# Sequence edits to a nanobody directed at the DNA repair protein RecO

The target was RecO from Sphingomonadales, a protein of bacterial recombinational DNA repair; the sequence used may cover only one of its domains.

Target sequence: MHLRAEAILLSIRSHGEHGAVVRALTEEHGLLPGYVRGGRSRRLRPVLQPANIVLGDWRARTEEQLAALTVEPIRSRAALFAEPLPAAALEWVTALAAATLPEGQPYPRIWAALDGVIGAVEAAPSARGWALPLARYELLLLAELGYGLDADRLPQELREGGSADWPAIFAALRTTGEALERNLLAERRADLPSARARLVERLQRAVA

The site combined strand residues (Arg13, Ser14, His15, Val21, Arg23, Pro33) with loop residues (Gly16, Glu17, Arg61, Thr62, Glu63, Glu64, Gln65, Leu66, Glu103). It was therefore rich in charge of both signs, with small nonpolar patches at Val21 and Leu66. The binder was a nanobody, numbered sequentially along its chain.

Starting binder sequence: EVQLVESGGGLVQAGGSLRLSCVASGIGSRIYAWAWYRQPPGNERDWVATIIDDGTYIADSVKGRFTVSRDNAKNTLYLQMNSLEPEDTATYYCWDVKRDIWGQGTLVTVSS

The two are predicted to dock like this:
Amino acid sequence: MHLRAEAILLSIRSHGEHGAVVRALTEEHGLLPGYVRGGRSRRLRPVLQPANIVLGDWRARTEEQLAALTVEPIRSRAALFAEPLPAAALEWVTALAAATLPEGQPYPRIWAALDGVIGAVEAAPSARGWALPLARYELLLLAELGYGLDADRLPQELREGGSADWPAIFAALRTTGEALERNLLAERRADLPSARARLVERLQRAVA
Amino acid sequence: EVQLVESGGGLVQAGGSLRLSCVASGIGSRIYAWAWYRQPPGNERDWVATIIDDGTYIADSVKGRFTVSRDNAKNTLYLQMNSLEPEDTATYYCWDVKRDIWGQGTLVTVSS
């Protein structure tokens, strides 16, 4: 395999003495794992962060191998990680995708929704501008992976777009959170439900 | 669905040995890259050892004391730990690198 694509970085994990295992989302090729040699170097450390966009070059001899990945920066979101609530949002939305999306299957609607949520976090003056998009991102992910909720059970504000007050947004987040826990997260990693709970708790404090 | 289960942890005296096992279930194909990580109390999870295909890689801090191996017939990854030191005290985790699947961990305590 030799593949070159723009990608949203989802997760980065130190591996070996000097490298990192990176999971990145591409529009046309889905989630792609790769090993970045020297991924903990001074040059690459600021590039290899969740929500950053890179141009990636994946090389492997077989589908079973972990590809060698080289990256060139396109767009940095590093500044958002200095702010606790935006950081928690970016960490959650990227970790959710990394934990749930199957390798190599394209999900162009999820790709667009993830890019949209990250963009909203970047542009909005407060969580009011991205909290509903975050709930919609979770809902879309559930639907695309086969766990869509019946329209009758969804808050009206989630179904067709529009505005919502905070009680409606938190009701939506409770609904999607329960569905994620039941269908996608129960057997994967115990830390993901805690990360989401921390994000929701921070949101509640911010609007209180 | 793939599950990884570690075992073999426990309390051991400094200078002693332990052998950890990680059994994989629900695998339709073999695990290409398999790793051990450890998390000392109050610290981040650190890389210990990796098997990729037939190649093995060991972290410098444990080289010469730890050995990683696998038995493909049993879908089991092993970590042989010799000459254990108190700083080896940690929860040890098994990781399917490509699938990003972790085990629950097994606690190793090395007393002085």

All structures, and all effects on binding described here, were computed by a structure prediction model; none was measured in a laboratory.

In the starting complex, binder CDR3 supplied much of the contact. Lys98 paired with target Glu103, Asp100 paired with target Arg23, and Trp95 and Val97 covered target Val21. In CDR1, Arg30 formed a salt bridge with target Glu64, and Tyr32 lay over Glu64, Gln65 and Leu66. Framework residues Tyr37, Trp47, Asp60 and Trp102, with Thr50 of CDR2, covered target Arg13 to Glu17. Each step below edited the parent sequence, meaning the best design up to that point.

1. Step 1 replaced Lys98 in CDR3 with valine (K98V). The predicted consequence of K98V was weakened binding, and the parent sequence was kept. Lys98 had formed a salt bridge with target Glu103, rested against Glu64 and Glu103, and used its side chain to hydrogen-bond the backbone of Glu63. Its own backbone also bonded to Arg23. The variant could not be placed reliably, so its contacts are unknown. A likely reason is that valine, being uncharged, cannot pair with the acidic residues here.

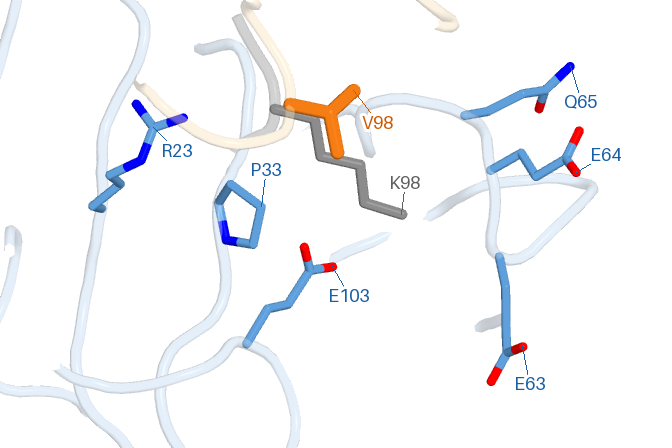
Close-up of K98V laid onto the earlier design's pose, with the old side chain in gray, the new one in orange and target residues Arg23, Pro33, Glu63, Glu64, Gln65 and Glu103 in blue. In every panel, a dashed line is a polar contact in that particular model; the text follows the consensus of the predictions, so the two can differ.

2. Step 2 replaced Val97 in CDR3 with isoleucine (V97I). Carrying V97I, the complex was predicted to be more stable than with the parent sequence, and the edit was carried forward. Val97 had covered target Val21, while its backbone bonded to Arg23. Ile97 kept both contacts and also reached His15, although binder Tyr32 lost its contact with Leu66. The slightly larger nonpolar side chain probably filled the space beside Val21 better.

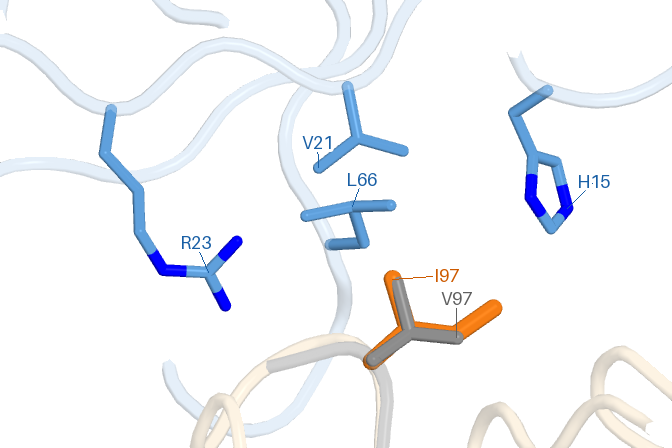
Close-up of V97I, with target residues His15, Val21, Arg23 and Leu66 drawn.

3. Step 3 replaced Tyr32 in CDR1 with alanine (Y32A). The Y32A form of the binder was predicted to grip the target much more tightly, and the edit was carried forward. Tyr32 had lain against target Glu64 and Gln65; Ala32 only grazed them. Elsewhere, binder Asp53 now met Gln65, while Ile97 lost His15 and Lys98 lost Pro33. The contact list alone does not explain so large a gain. The smaller side chain may have relieved crowding near Gln65.

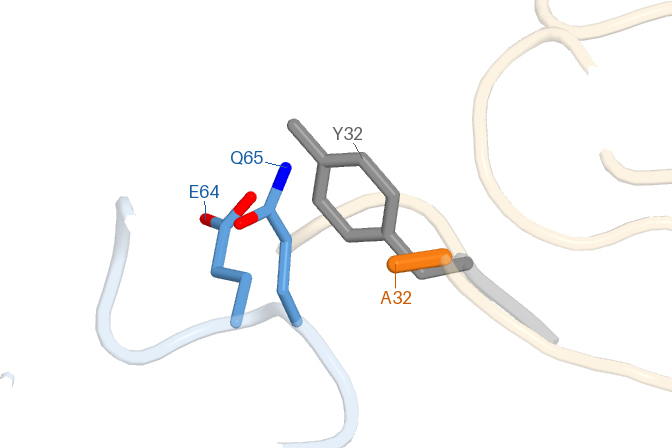
Close-up of Y32A, with target residues Glu64 and Gln65 drawn.

4. Step 4 replaced Asp100 in CDR3 with leucine (D100L). With D100L in place, the binder was predicted to bind the target much worse, and the parent sequence stood. Asp100 had formed a salt bridge with target Arg23 and lain against it. No dependable placement was obtained for Leu100. Leucine cannot offer a negative charge to an arginine, and its nonpolar bulk probably did not make up for that loss.

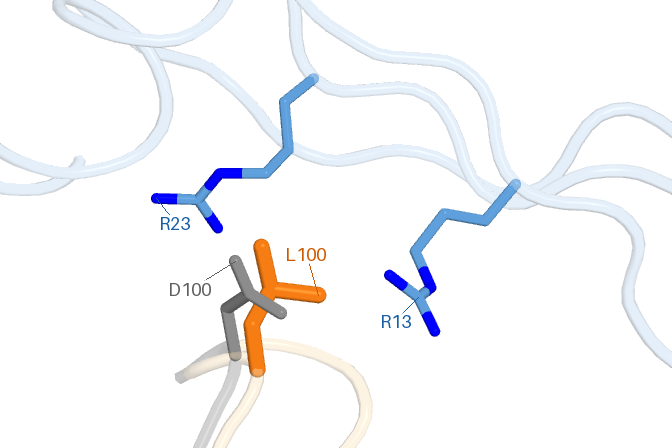
Close-up of D100L, with target residues Arg13 and Arg23 drawn.

5. Step 5 replaced Asp53 in CDR2 with valine (D53V). For D53V on the binder, predicted binding was far down against the parent sequence, which was retained. Asp53 had hydrogen-bonded to target Gln65 and rested against it. The variant's position was too uncertain to show what Val53 would touch. The likely problem is that valine's side chain cannot hydrogen-bond, leaving polar Gln65 without its partner.

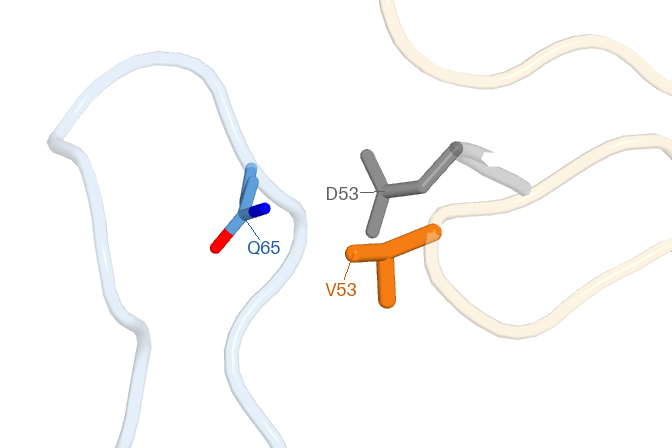
Close-up of D53V laid onto the earlier design's pose, with target residue Gln65 drawn.

6. Step 6 replaced Gly28 in CDR1 with threonine (G28T). The G28T mutation was predicted to spare affinity for the target, leaving it about level with the parent sequence, and the edit was not carried forward. Neither Gly28 nor Thr28 held a steady contact with the target. Around them, binder Ser29 gained contact with Glu64 while Asp53 lost its packing against Gln65. Position 28 probably lay too far from the target for its side chain to matter much.

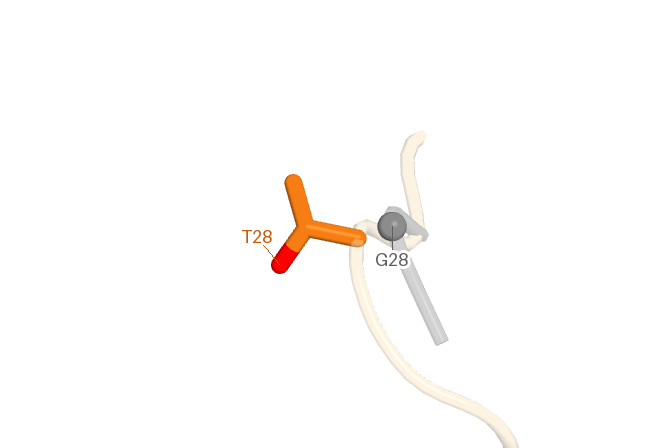
Close-up of G28T, with no target residue close enough to be drawn.

7. Step 7 combined two edits, Ala32 to serine in CDR1 and Asp100 to methionine in CDR3 (A32S, D100M). The predicted consequence of the pair was greatly weakened binding, and neither edit was kept. Ala32 had touched target Glu64 and Gln65 only lightly, whereas Asp100 held the salt bridge with Arg23. The new contacts could not be resolved. Methionine is uncharged, so loss of that pairing is a plausible cause, but the share due to A32S remains unknown.

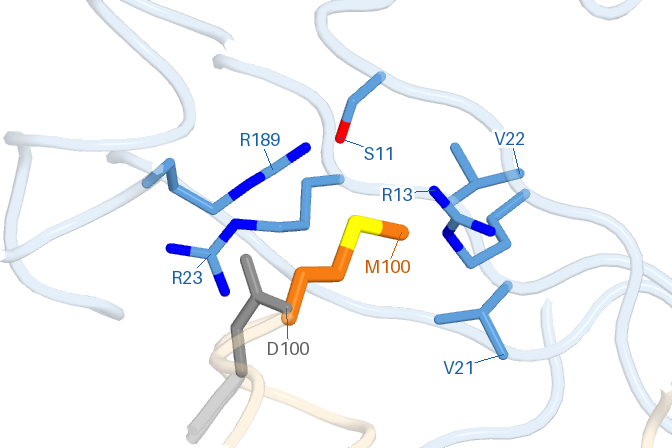
Close-up of D100M, with target residues Ser11, Arg13, Val21, Val22, Arg23 and Arg189 drawn.

8. Step 8 replaced Ala35, at the end of CDR1, with asparagine (A35N). Carrying A35N, the complex was predicted to be far less stable than with the parent sequence, which was kept. Ala35 had made only slight contact with target His15, so little direct binding was at stake. No trustworthy pose emerged for Asn35. The larger, polar side chain may have suited this position poorly, but the contacts do not settle the matter.

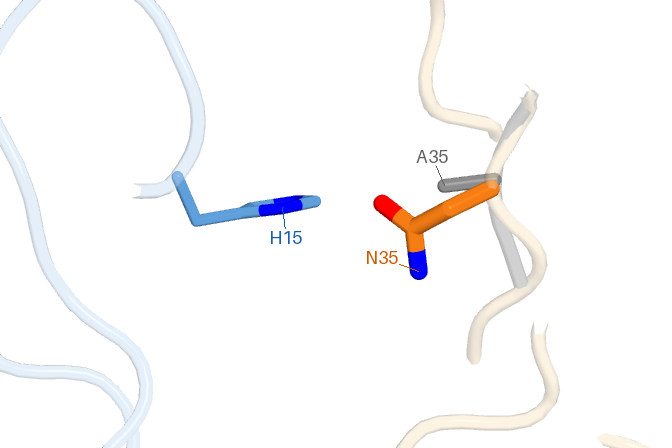
Close-up of A35N laid onto the earlier design's pose, with target residue His15 drawn.

9. Step 9 combined two CDR3 edits, Lys98 to tyrosine and Asp100 to asparagine (K98Y, D100N). The doubly edited form was predicted to grip the target much less tightly, and the parent sequence was unchanged. Lys98 had paired with target Glu103, bonded to the backbone of Glu63 and rested on Glu64, Gln65 and Glu103; Asp100 had paired with Arg23. The model gave no clear view of the replacements. Together the edits removed both charges, but this step could not apportion the damage.

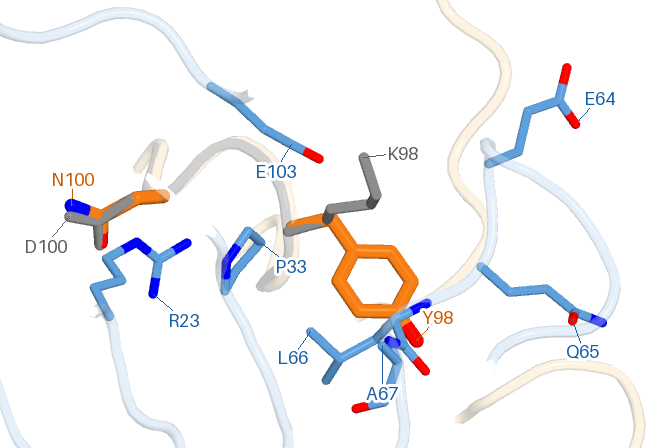
Close-up of K98Y and D100N laid onto the earlier design's pose, with target residues Arg23, Pro33, Glu64, Gln65, Leu66, Ala67 and Glu103 drawn.

10. Step 10 combined two CDR2 edits, Ile52 to asparagine and Asp53 to asparagine (I52N, D53N). With both in place, the binder was predicted to bind the target better, and both were carried forward. Position 52 had no steady target contact before or after. Asp53 had bonded to and packed against target Gln65, whereas Asn53 met it only lightly. Binder Ile97 regained contact with His15. These changes do not clearly explain the gain, and neither edit can be credited from this step.

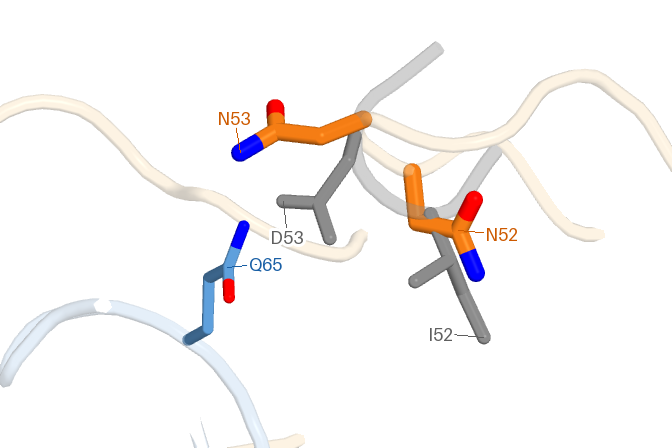
Close-up of D53N and I52N, with target residue Gln65 drawn.

11. Step 11 replaced Lys98 in CDR3 with tyrosine, this time alone (K98Y). For K98Y on the binder, predicted binding was far down against the parent sequence, which remained in place. The edit again removed the side chain that paired with target Glu103 and bonded to the backbone of Glu63. Tyr98 could not be positioned with confidence. This step showed that K98Y alone was enough for a large predicted loss, probably because an aromatic ring does not replace a positive charge among glutamates.

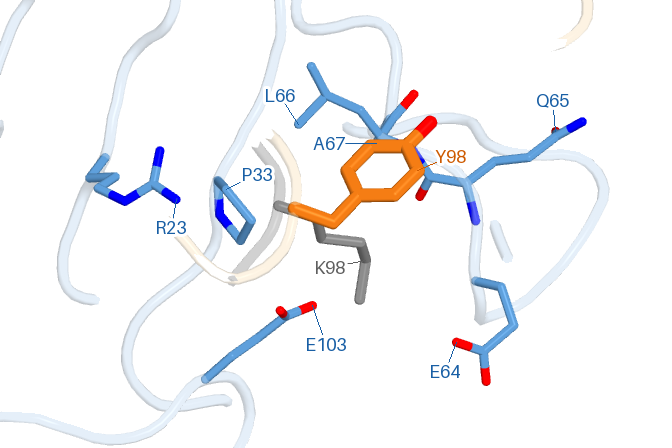
Close-up of K98Y laid onto the earlier design's pose, with target residues Arg23, Pro33, Glu64, Gln65, Leu66, Ala67 and Glu103 drawn.

12. Step 12 combined Ser29 to phenylalanine in CDR1 with Asp100 to isoleucine in CDR3 (S29F, D100I). The paired mutations were predicted to compromise affinity for the target severely, and neither was kept. Ser29 had brushed against target Glu64, and Asp100 had paired with Arg23. The altered interface was not predicted clearly. Isoleucine cannot restore the lost charge pairing, a plausible contributor, but the effect of S29F was not separated.

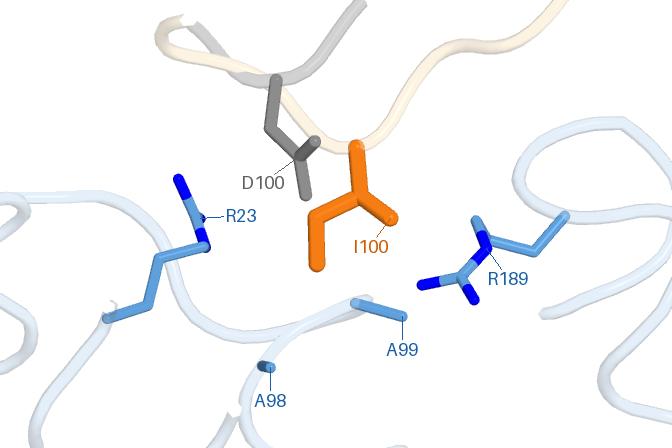
Close-up of D100I, with target residues Arg23, Ala98, Ala99 and Arg189 drawn.

13. Step 13 replaced Arg99 in CDR3 with tyrosine (R99Y). The predicted consequence of R99Y was weakened binding, and the parent sequence was kept. Arg99 had only skimmed target Arg23; Tyr99 lightly touched both Arg23 and Glu103. Meanwhile, neighboring binder Lys98 lost its packing against Glu64 and Gln65. The bulky ring may have disturbed that lysine, costing more than its own light contacts returned.

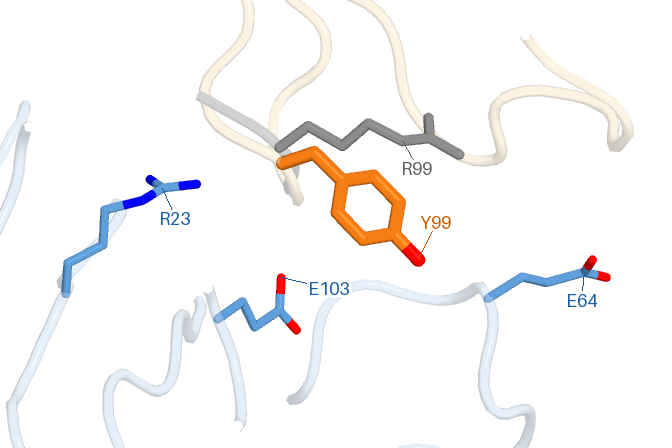
Close-up of R99Y, with target residues Arg23, Glu64 and Glu103 drawn.

14. Step 14 returned Asn53 in CDR2 to aspartate (N53D), leaving Asn52 in place. Carrying N53D, the complex was predicted to be more stable than with the parent sequence, and the edit was carried forward. Asn53 had met target Gln65 only lightly; Asp53 hydrogen-bonded to it and packed against it. Binder Arg30, Ala32 and Ile97 gained packing on Glu64, Gln65 and Leu66 respectively, while Thr50 and Ile97 lost packing on His15. The firmer polar contact with Gln65 probably helped. Because Asp53 was now back, the comparison also suggested that I52N had been the favorable part of step 10.

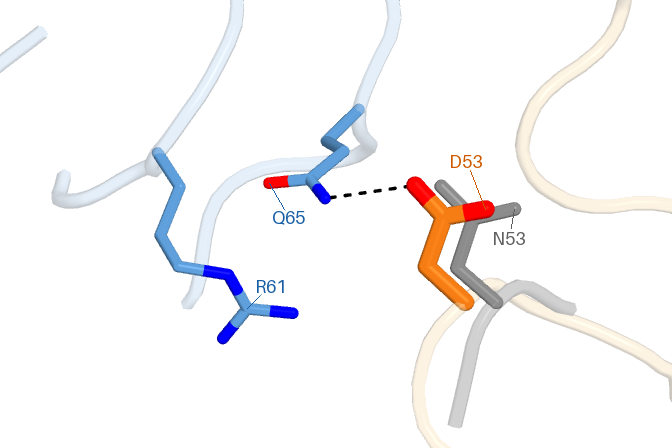
Close-up of N53D, with target residues Arg61 and Gln65 drawn.

15. Step 15 replaced Asp100 in CDR3 with tryptophan (D100W). The D100W form was predicted to grip the target about as tightly as the parent sequence, and the edit was not carried forward. Asp100's salt bridge with target Arg23 gave way to broad packing of Trp100 over Ser11, Ile12, Arg13, Val21 and Arg23. However, the backbone bonds from binder Ile97 and Lys98 to Arg23 were lost. The large aromatic surface probably offset the missing charge, which the smaller nonpolar replacements had not done.

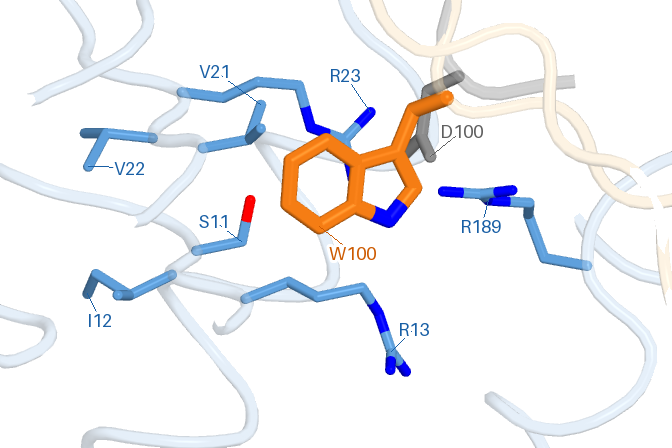
Close-up of D100W, with target residues Ser11, Ile12, Arg13, Val21, Val22, Arg23 and Arg189 drawn.

The best design overall was the product of step 14. It differed from the start by Y32A, I52N and V97I, and was predicted to bind far better, with a confidently modelled interface.

Final binder sequence: EVQLVESGGGLVQAGGSLRLSCVASGIGSRIAAWAWYRQPPGNERDWVATINDDGTYIADSVKGRFTVSRDNAKNTLYLQMNSLEPEDTATYYCWDIKRDIWGQGTLVTVSS

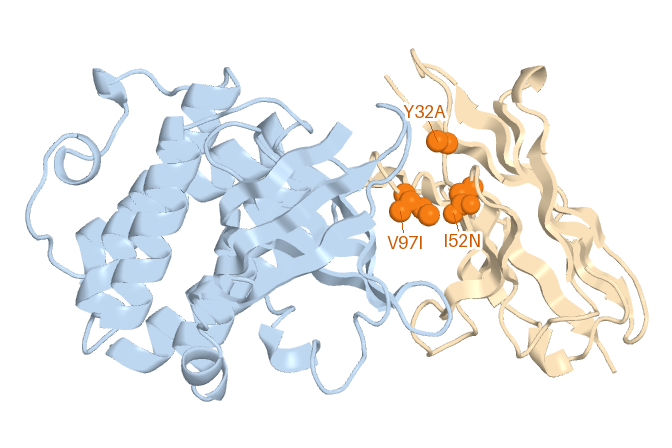
The whole final complex, with the target in pale blue, the binder in pale orange and the side chains that differ from the start as orange spheres.

**What this target wants from a binder**

The predictions favored a CDR3 that matched the target's charges. Position 98 called for lysine, facing Glu63, Glu64 and Glu103; valine and tyrosine both lost ground. Position 100 favored aspartate against Arg23. Tryptophan was a predicted equal through broad packing, whereas leucine failed alone and methionine, asparagine and isoleucine failed in combinations. Between them, position 97 favored isoleucine over valine beside Val21, and arginine was preferred to tyrosine at position 99.

Near Gln65, the predictions favored a small alanine at position 32 over tyrosine, and a polar side chain at position 53, with aspartate better than asparagine and valine poor. Asparagine at position 52 appeared helpful without touching the target, for reasons the contacts do not show. Alanine at position 35 was best left alone, and position 28 tolerated threonine. Tyr37, Trp47, Thr50, Asp60, Trp95 and Trp102 held much of the remaining modelled interface, around Arg13 to Glu17 and Val21, but were never varied, so their importance is inferred from contacts only. The main things to avoid were uncharged replacements for Lys98, modest nonpolar replacements for Asp100, and a nonpolar side chain facing Gln65 from position 53.